# Reading a nanobody interface, change by change

The starting design is a nanobody (VHH) modelled against a mostly helical site on a Sigma-70 region 4 type 2 protein from Cellulosilyticum, possibly a single domain of it.

Target sequence: MTIKQKLQRYANLLDQARELEYRIAEIKEHMTSVSSTNFDNMPICHGNNDKLTEALCKLKDLRDKYIELWGKVAEEELEVIDMISKLDYQEQKLIRLHYIDCKPLEEISCILGYTYRHTSRIYKRIYEKLEKMS

Starting nanobody: QVQLVESGGGLVQAGGSLRLSCAASGRTISTLDAGWFRQAPGKEREFVAVVLWSGGATDYAHSVKGRFTISRDNAKNTVYLQMNSLKPEDTAVYYCAVRDPRRTSGYQHYWGQGTQVTVSS

A model of the two together, with the target as the first chain:
């Protein structure tokens, strides 16, 4: 697996975890709009509204998936931290902004106060360094 | 920012018990997911247990299920790992980690420095 593929795998796991959290929050928001009850502790009784029961079951299913992903995200994050620790501070900041925060190089240039050309040169230098380490 | 300090490790005979503590500072853990990982010599760090902040759902690695229990005390800002029926295979450095599930930027986890657990046969 190439270094670029490892970074992309980590970014994809992060996106999946964030998506599950968004879906969980969305279900909770819909439940709140029809009830003022805290759904995390709400007992489920037979004969209740089928829509509420379905929402609580889906919430549980999504939470179970999120827990499984939690460990994988943490493990991949450690691999990324170790891999980029050999880069200088400027290079590490660029990689974090690009792969973790999902920002395009144009936006990173603005954040760091660089020209796009300079940002692109740093980006290329990062891959040259990382390929030598593999 | 969150700083985590693990304690409670040590040397124990197989079949014995230990309780690890992870004291957090700089931020309350009441809205954070918390977990434990371990790393045996020459091996990759591996997941052990997690407890979610909302609803308190837990999960465990298959190798520790039924023997280890993760818990949290939000008032003391501390995460615990109760380890029973310890085996030599449990020998590792144990790391505490926390994550804010609402965080959208930067590294997702804060890590402690680790505490050594050694189980002799």
């Amino acid at each position: 697996m190439t270094i670029k593929q490892k970074l992309q795998r980590y970014a994809n796991l992060l996106d999946q975890a964030r998506e599950l959290e968004y879906r969980i929050a969305e279900i909770k928001e819909h439940m709140t709009s029809v009830s003022s009850t805290n759904f995390d502790n709400m007992p489920i009784c037979h004969g209740n509204n089928d829509k509420l029961t379905e929402a609580l079951c889906k919430l549980k299913d999504l939470r179970d998936k999120y827990i499984e992903l939690w460990g994988k995200v943490a493990e991949e994050e450690l691999e990324v931290i170790d891999m980029i620790s050999k880069l200088d501070y400027q290079e590490q900041k660029l990689i974090r902004l690009h792969y973790i925060d999902c920002k395009p190089l144009e936006e990173i240039s603005c954040i760091l106060g660089y020209t796009y050309r300079h940002t692109s040169r740093i980006y290329k230098r990062i891959y040259e360094k990382l390929e030598k380490m593999s | 920012q969150v700083q985590l300090v693990e304690s409670g490790g040590g040397l124990v005979q197989a079949g014995g018990s230990l309780r690890l503590s992870c004291a957090a500072s700089g931020r309350t853990i009441s809205t954070l997911d918390a977990g434990w990982f371990r790393q045996a010599p020459g091996k990759e760090r591996e997941f052990v247990a997690v407890v979610l902040w909302s609803g308190g759902a837990t999960d465990y690695a298959h190798s520790v299920k039924g023997r280890f229990t993760i818990s949290r005390d939000n008032a003391k800002n501390t995460v615990y790992l109760q380890m029973n029926s310890l085996k030599p295979e449990d020998t590792a450095v144990y790391y505490c980690a926390v994550r804010d599930p609402r965080r959208t930027s930067g590294y997702q986890h804060y890590w402690g420095q680790g505490t050594q657990v050694t189980v002799s046969s």

Numbering is sequential along each chain, rather than by an antibody scheme. All structures and binding effects here are predicted from computer-generated interfaces, not measured.

The binder's CDR2 lies against target K28, Y66 and I67. Its CDR3 reaches from target R18 and E21 across W70 to E77, I81 and I100, while its framework covers target A74 and L78. Each trial is compared with the parent, the best design so far.

## Trial 1

Q: Quick sanity check on L52M in CDR2: gain, loss, or wash?

A: A predicted wash. Methionine rests on target Y66 and I67 just as leucine does, so either nonpolar chain seems to serve. The parent stays.

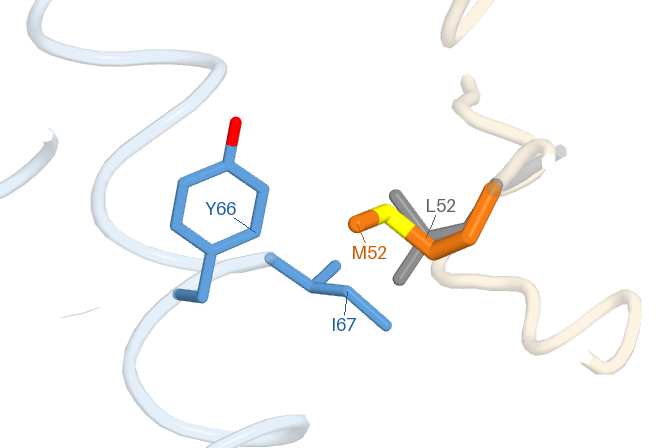
L52M beside target Y66 and I67, with the old side chain gray, the new one orange and target residues blue. Throughout, dashed lines are the polar contacts of just the one model drawn; the description keeps to bonds found in a majority of the models.

## Trial 2

Q: How should Q108Y, in CDR3, rank against the parent?

A: Far below it in predicted binding. The parent's glutamine touches target L14 and hydrogen-bonds to target E77 through its backbone. With tyrosine, no reliable pose emerges, so crowding by the ring is only a guess. Q108 stays.

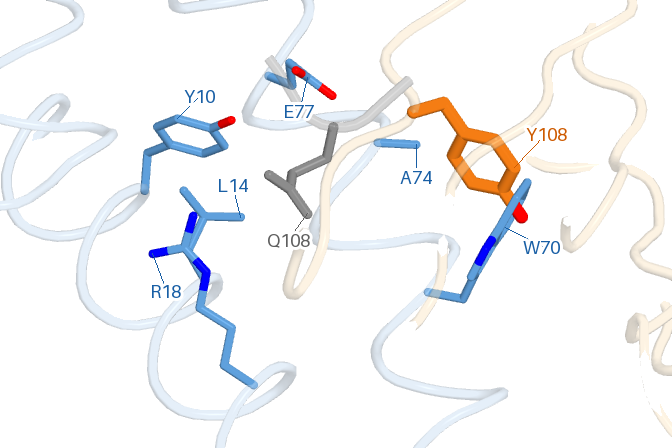
Q108Y laid onto the parent's pose, near target L14, R18 and E77.

## Trial 3

Q: Would Q108I hurt the binder's grip on the target?

A: Yes, binding is predicted to weaken. Again the pose is uncertain, leaving no contacts to compare. Branched, nonpolar isoleucine may fit poorly between target L14 and E77. The change is dropped.

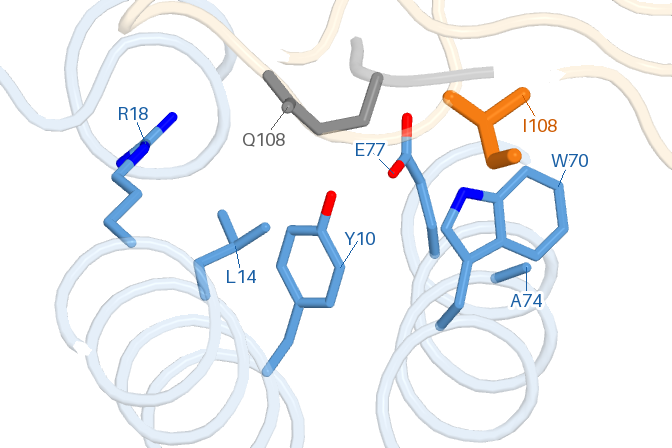
Q108I near target L14, R18 and E77.

## Trial 4

Q: Would one anticipate S54D, in CDR2, to bind less well than the parent?

A: No; better binding is predicted. Serine offers one hydrogen bond to target K28. Aspartate lies against K28 and forms salt bridges with both it and target R63, so matching this positive patch probably explains the gain. Binder F37 also picks up target E75. The S54D design becomes the parent.

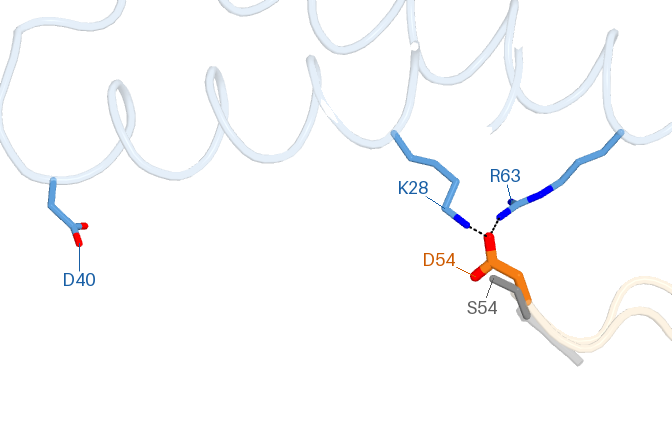
S54D with target K28, D40 and R63.

## Trial 5

Q: Is L52F bad news for binding?

A: Yes, by prediction. Phenylalanine keeps target Y66 and I67 and reaches R63, but binder D33 loses a hydrogen bond to target W70. Binder F37 and F47 let go of target E75, while binder E44 approaches that like charge. The bulky ring may shift the binder's seating. L52 stays.

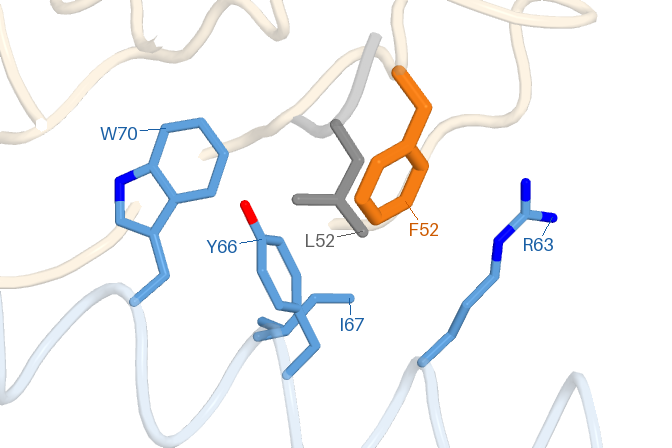
L52F among target R63, Y66, I67 and W70.

## Trial 6

Q: Is R103D, in CDR3, a gain, a loss, or a wash?

A: A predicted loss. Both residues only graze target R18, so the new negative charge finds no salt bridge. Elsewhere, binder D33 loses its hydrogen bond to target W70, and binder F37 leaves target E75. Local contacts do not explain this result. R103 stays.

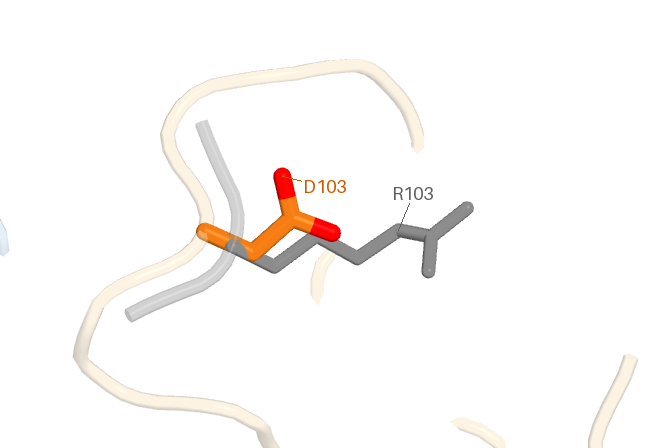
R103D, with no target residue close enough to draw.

## Trial 7

Q: Where should T104D, in CDR3, rank against the parent?

A: Below it in predicted binding. Threonine's backbone hydrogen-bonds to target R18, whereas aspartate holds no lasting contact despite its complementary charge. Binder G106 and Q108 also lose hold of target D101 and L14, respectively, suggesting a disturbed loop. T104 stays.

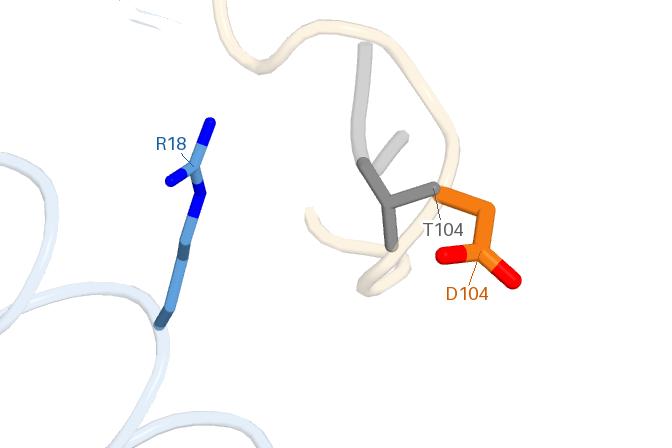
T104D near target R18.

## Trial 8

Q: Would Y107L, in CDR3, loosen the binder's grip?

A: Yes, weaker binding is expected. Leucine retains tyrosine's contacts with target I81, R96 and I100 and adds E77, while binder D54 sits less closely against target K28. A broad ring may fill this surface better, even with similar neighbours. Y107 stays.

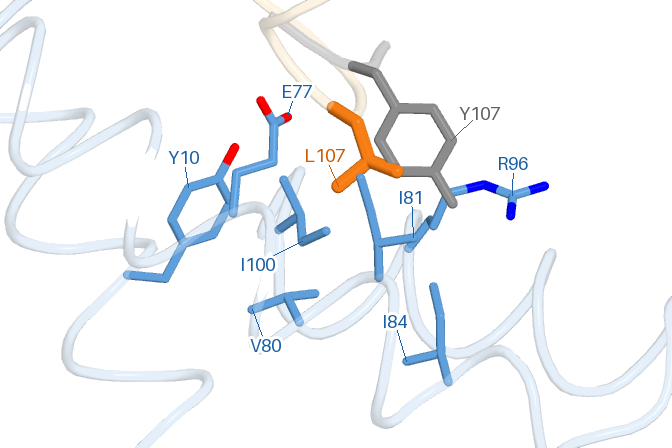
Y107L among target E77, I81, R96 and I100.

## Trial 9

Q: Would one anticipate poorer binding from P101L, in CDR3?

A: Yes, that is the prediction. Proline rests on target E21, while leucine turns to target Y66. Two salt bridges disappear: binder D54 to target R63, and binder R99 to target E21. Proline's rigidity may help set the loop's shape, and it stays.

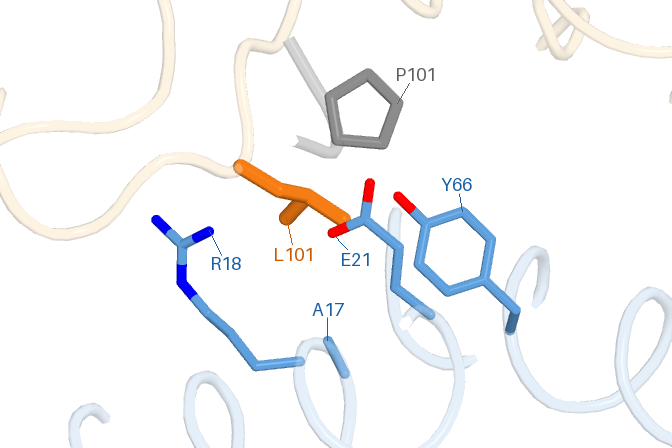
P101L near target R18, E21 and Y66.

## Trial 10

Q: May I ask whether Q108K is bad news for binding?

A: Yes, the modelling says so. Lysine trades glutamine's contacts with target L14 and E77 for a salt bridge to target E21, but brings its positive charge near target R18. Binder T104 also loses its backbone bond to R18. These costs appear to outweigh the bridge, and Q108 stays.

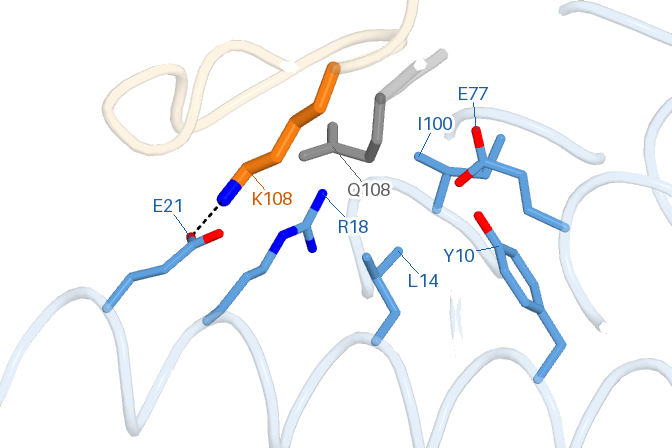
Q108K among target L14, R18, E21 and E77.

## Trial 11

Q: Quick check on D33E in CDR1: gain, loss, or wash?

A: A computed loss. Both acids hydrogen-bond to target Y66 and W70. The longer glutamate adds packing against Y66 but carries its charge close to target E21, where repulsion is the likely cost. D33 stays.

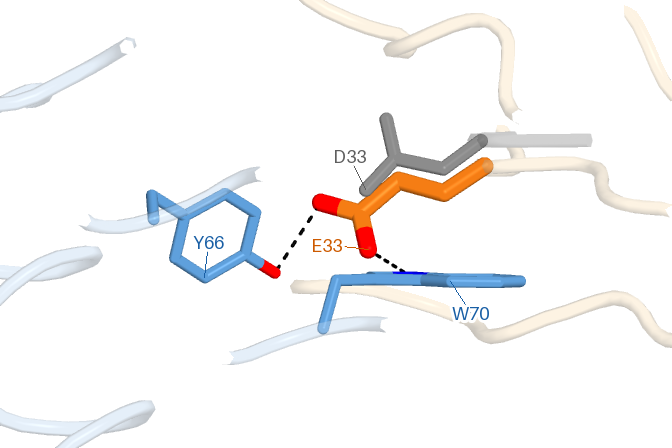
D33E beside target Y66 and W70.

## Trial 12

Q: How should A97S, at the base of CDR3, rank against the parent?

A: About level in predicted binding. Both small residues only brush target W70, leaving the new hydroxyl little to do. Binder F47 gains contact with W70 without evident benefit. The parent stays.

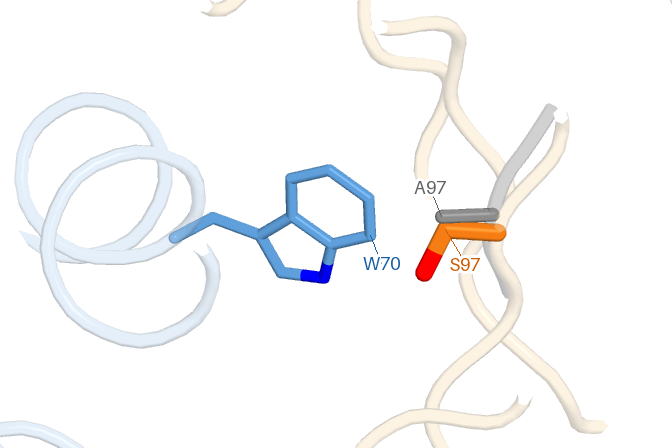
A97S near target W70.

## Trial 13

Q: Would R99K, in CDR3, hurt the binder's grip?

A: No, binding is predicted to hold steady. Lysine keeps the hydrogen bond to target Y66 and the packing on W70, but lacks arginine's salt bridge to target E21. That bridge therefore seems dispensable. The parent keeps R99.

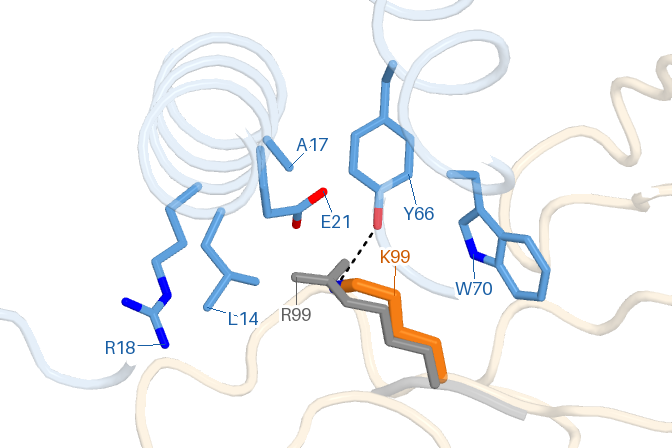
R99K among target E21, Y66 and W70.

## Trial 14

Q: Would one anticipate H109F, in CDR3, to bind less well than the parent?

A: No; far better binding is predicted. Both rings sit on target W70, V73 and A74, and the backbone bond to target E77 persists. Phenylalanine gives up histidine's side-chain contacts with E77, including a hydrogen bond. A fully nonpolar ring probably suits this hydrophobic patch enough to repay that loss. The new parent carries S54D+H109F.

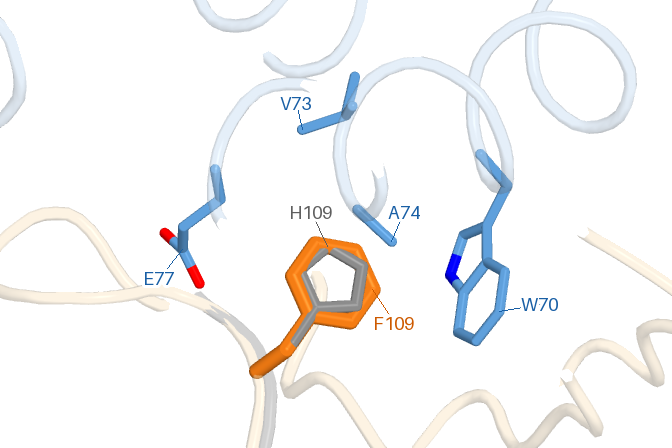
H109F against target W70, V73, A74 and E77.

## Trial 15

Q: Is L52P bad news for binding?

A: Yes, very bad by prediction. Proline loses leucine's hold on target Y66 and I67, and binder D54 packs less closely on target K28. Proline likely lacks the reach and may also distort CDR2. L52 stays.

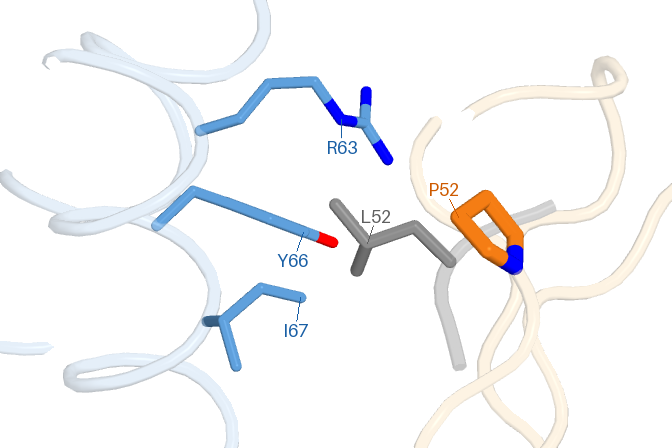
L52P near target R63, Y66 and I67.

## Trial 16

Q: What about Y107L on the S54D+H109F parent: gain, loss, or wash?

A: A large predicted loss. Leucine still touches target E77, I81 and I100 but now misses R96, and binder D54 again loses packing on target K28. Results on two parents suggest that this site prefers tyrosine's breadth. Y107 stays.

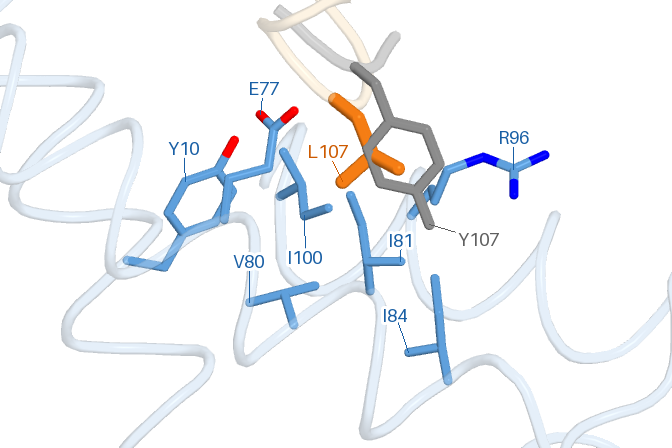
Y107L among target E77, I81, R96 and I100.

## Trial 17

Q: How should Q108G rank against the parent?

A: Below it in predicted binding. Glycine preserves the backbone bond to target E77 but has no side chain to meet target L14, and may loosen the loop. Taken with the other replacements, this suggests that glutamine's slender, uncharged reach matters. Q108 stays.

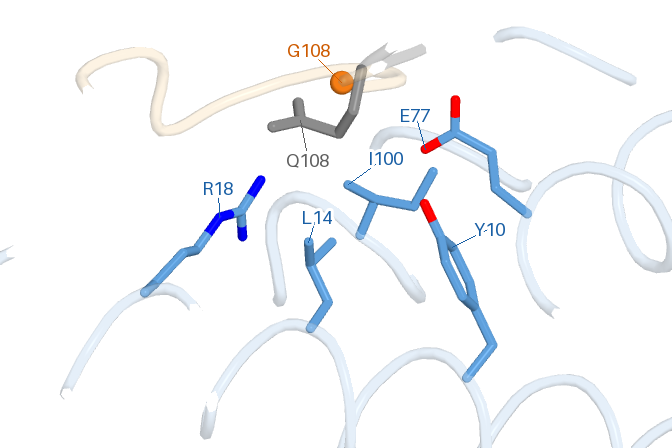
Q108G near target L14, R18 and E77.

## What this target wants

The best design is S54D+H109F. Its predicted binding is far better than the starting design's, and its interface is modelled with confidence.

Final nanobody: QVQLVESGGGLVQAGGSLRLSCAASGRTISTLDAGWFRQAPGKEREFVAVVLWDGGATDYAHSVKGRFTISRDNAKNTVYLQMNSLKPEDTAVYYCAVRDPRRTSGYQFYWGQGTQVTVSS

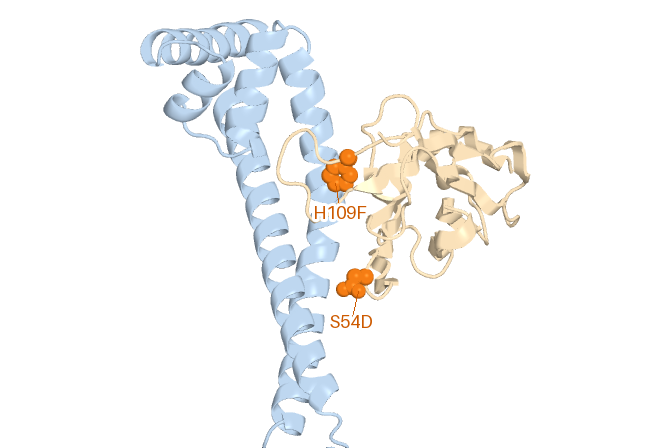
The whole final complex, with the target pale blue, the binder pale orange, and the changed side chains D54 and F109 as orange spheres.

The predictions favor a nonpolar ring at binder 109, over target W70, V73 and A74, and an aspartate at binder 54, facing target K28 and R63. They favor tyrosine at binder 107 against target I81, R96 and I100, and leucine or methionine at binder 52 on target Y66 and I67.

They also favor the short acid at binder 33 for target Y66 and W70, with either arginine or lysine at binder 99. Binder P101, R103, T104 and Q108 are best kept, perhaps because they position CDR3 for its backbone bonds to target R18, E77 and D101. Binder F37, R45, F47, V50, D59 and W111 add contacts but remain untested.

The predictions discourage phenylalanine or proline at binder 52, leucine at 107, and bulky, branched, positive or absent side chains at 108. New charges near target R18 and E21 also fare poorly: these opposite charges lie close together, so reaching for one can mean meeting the other.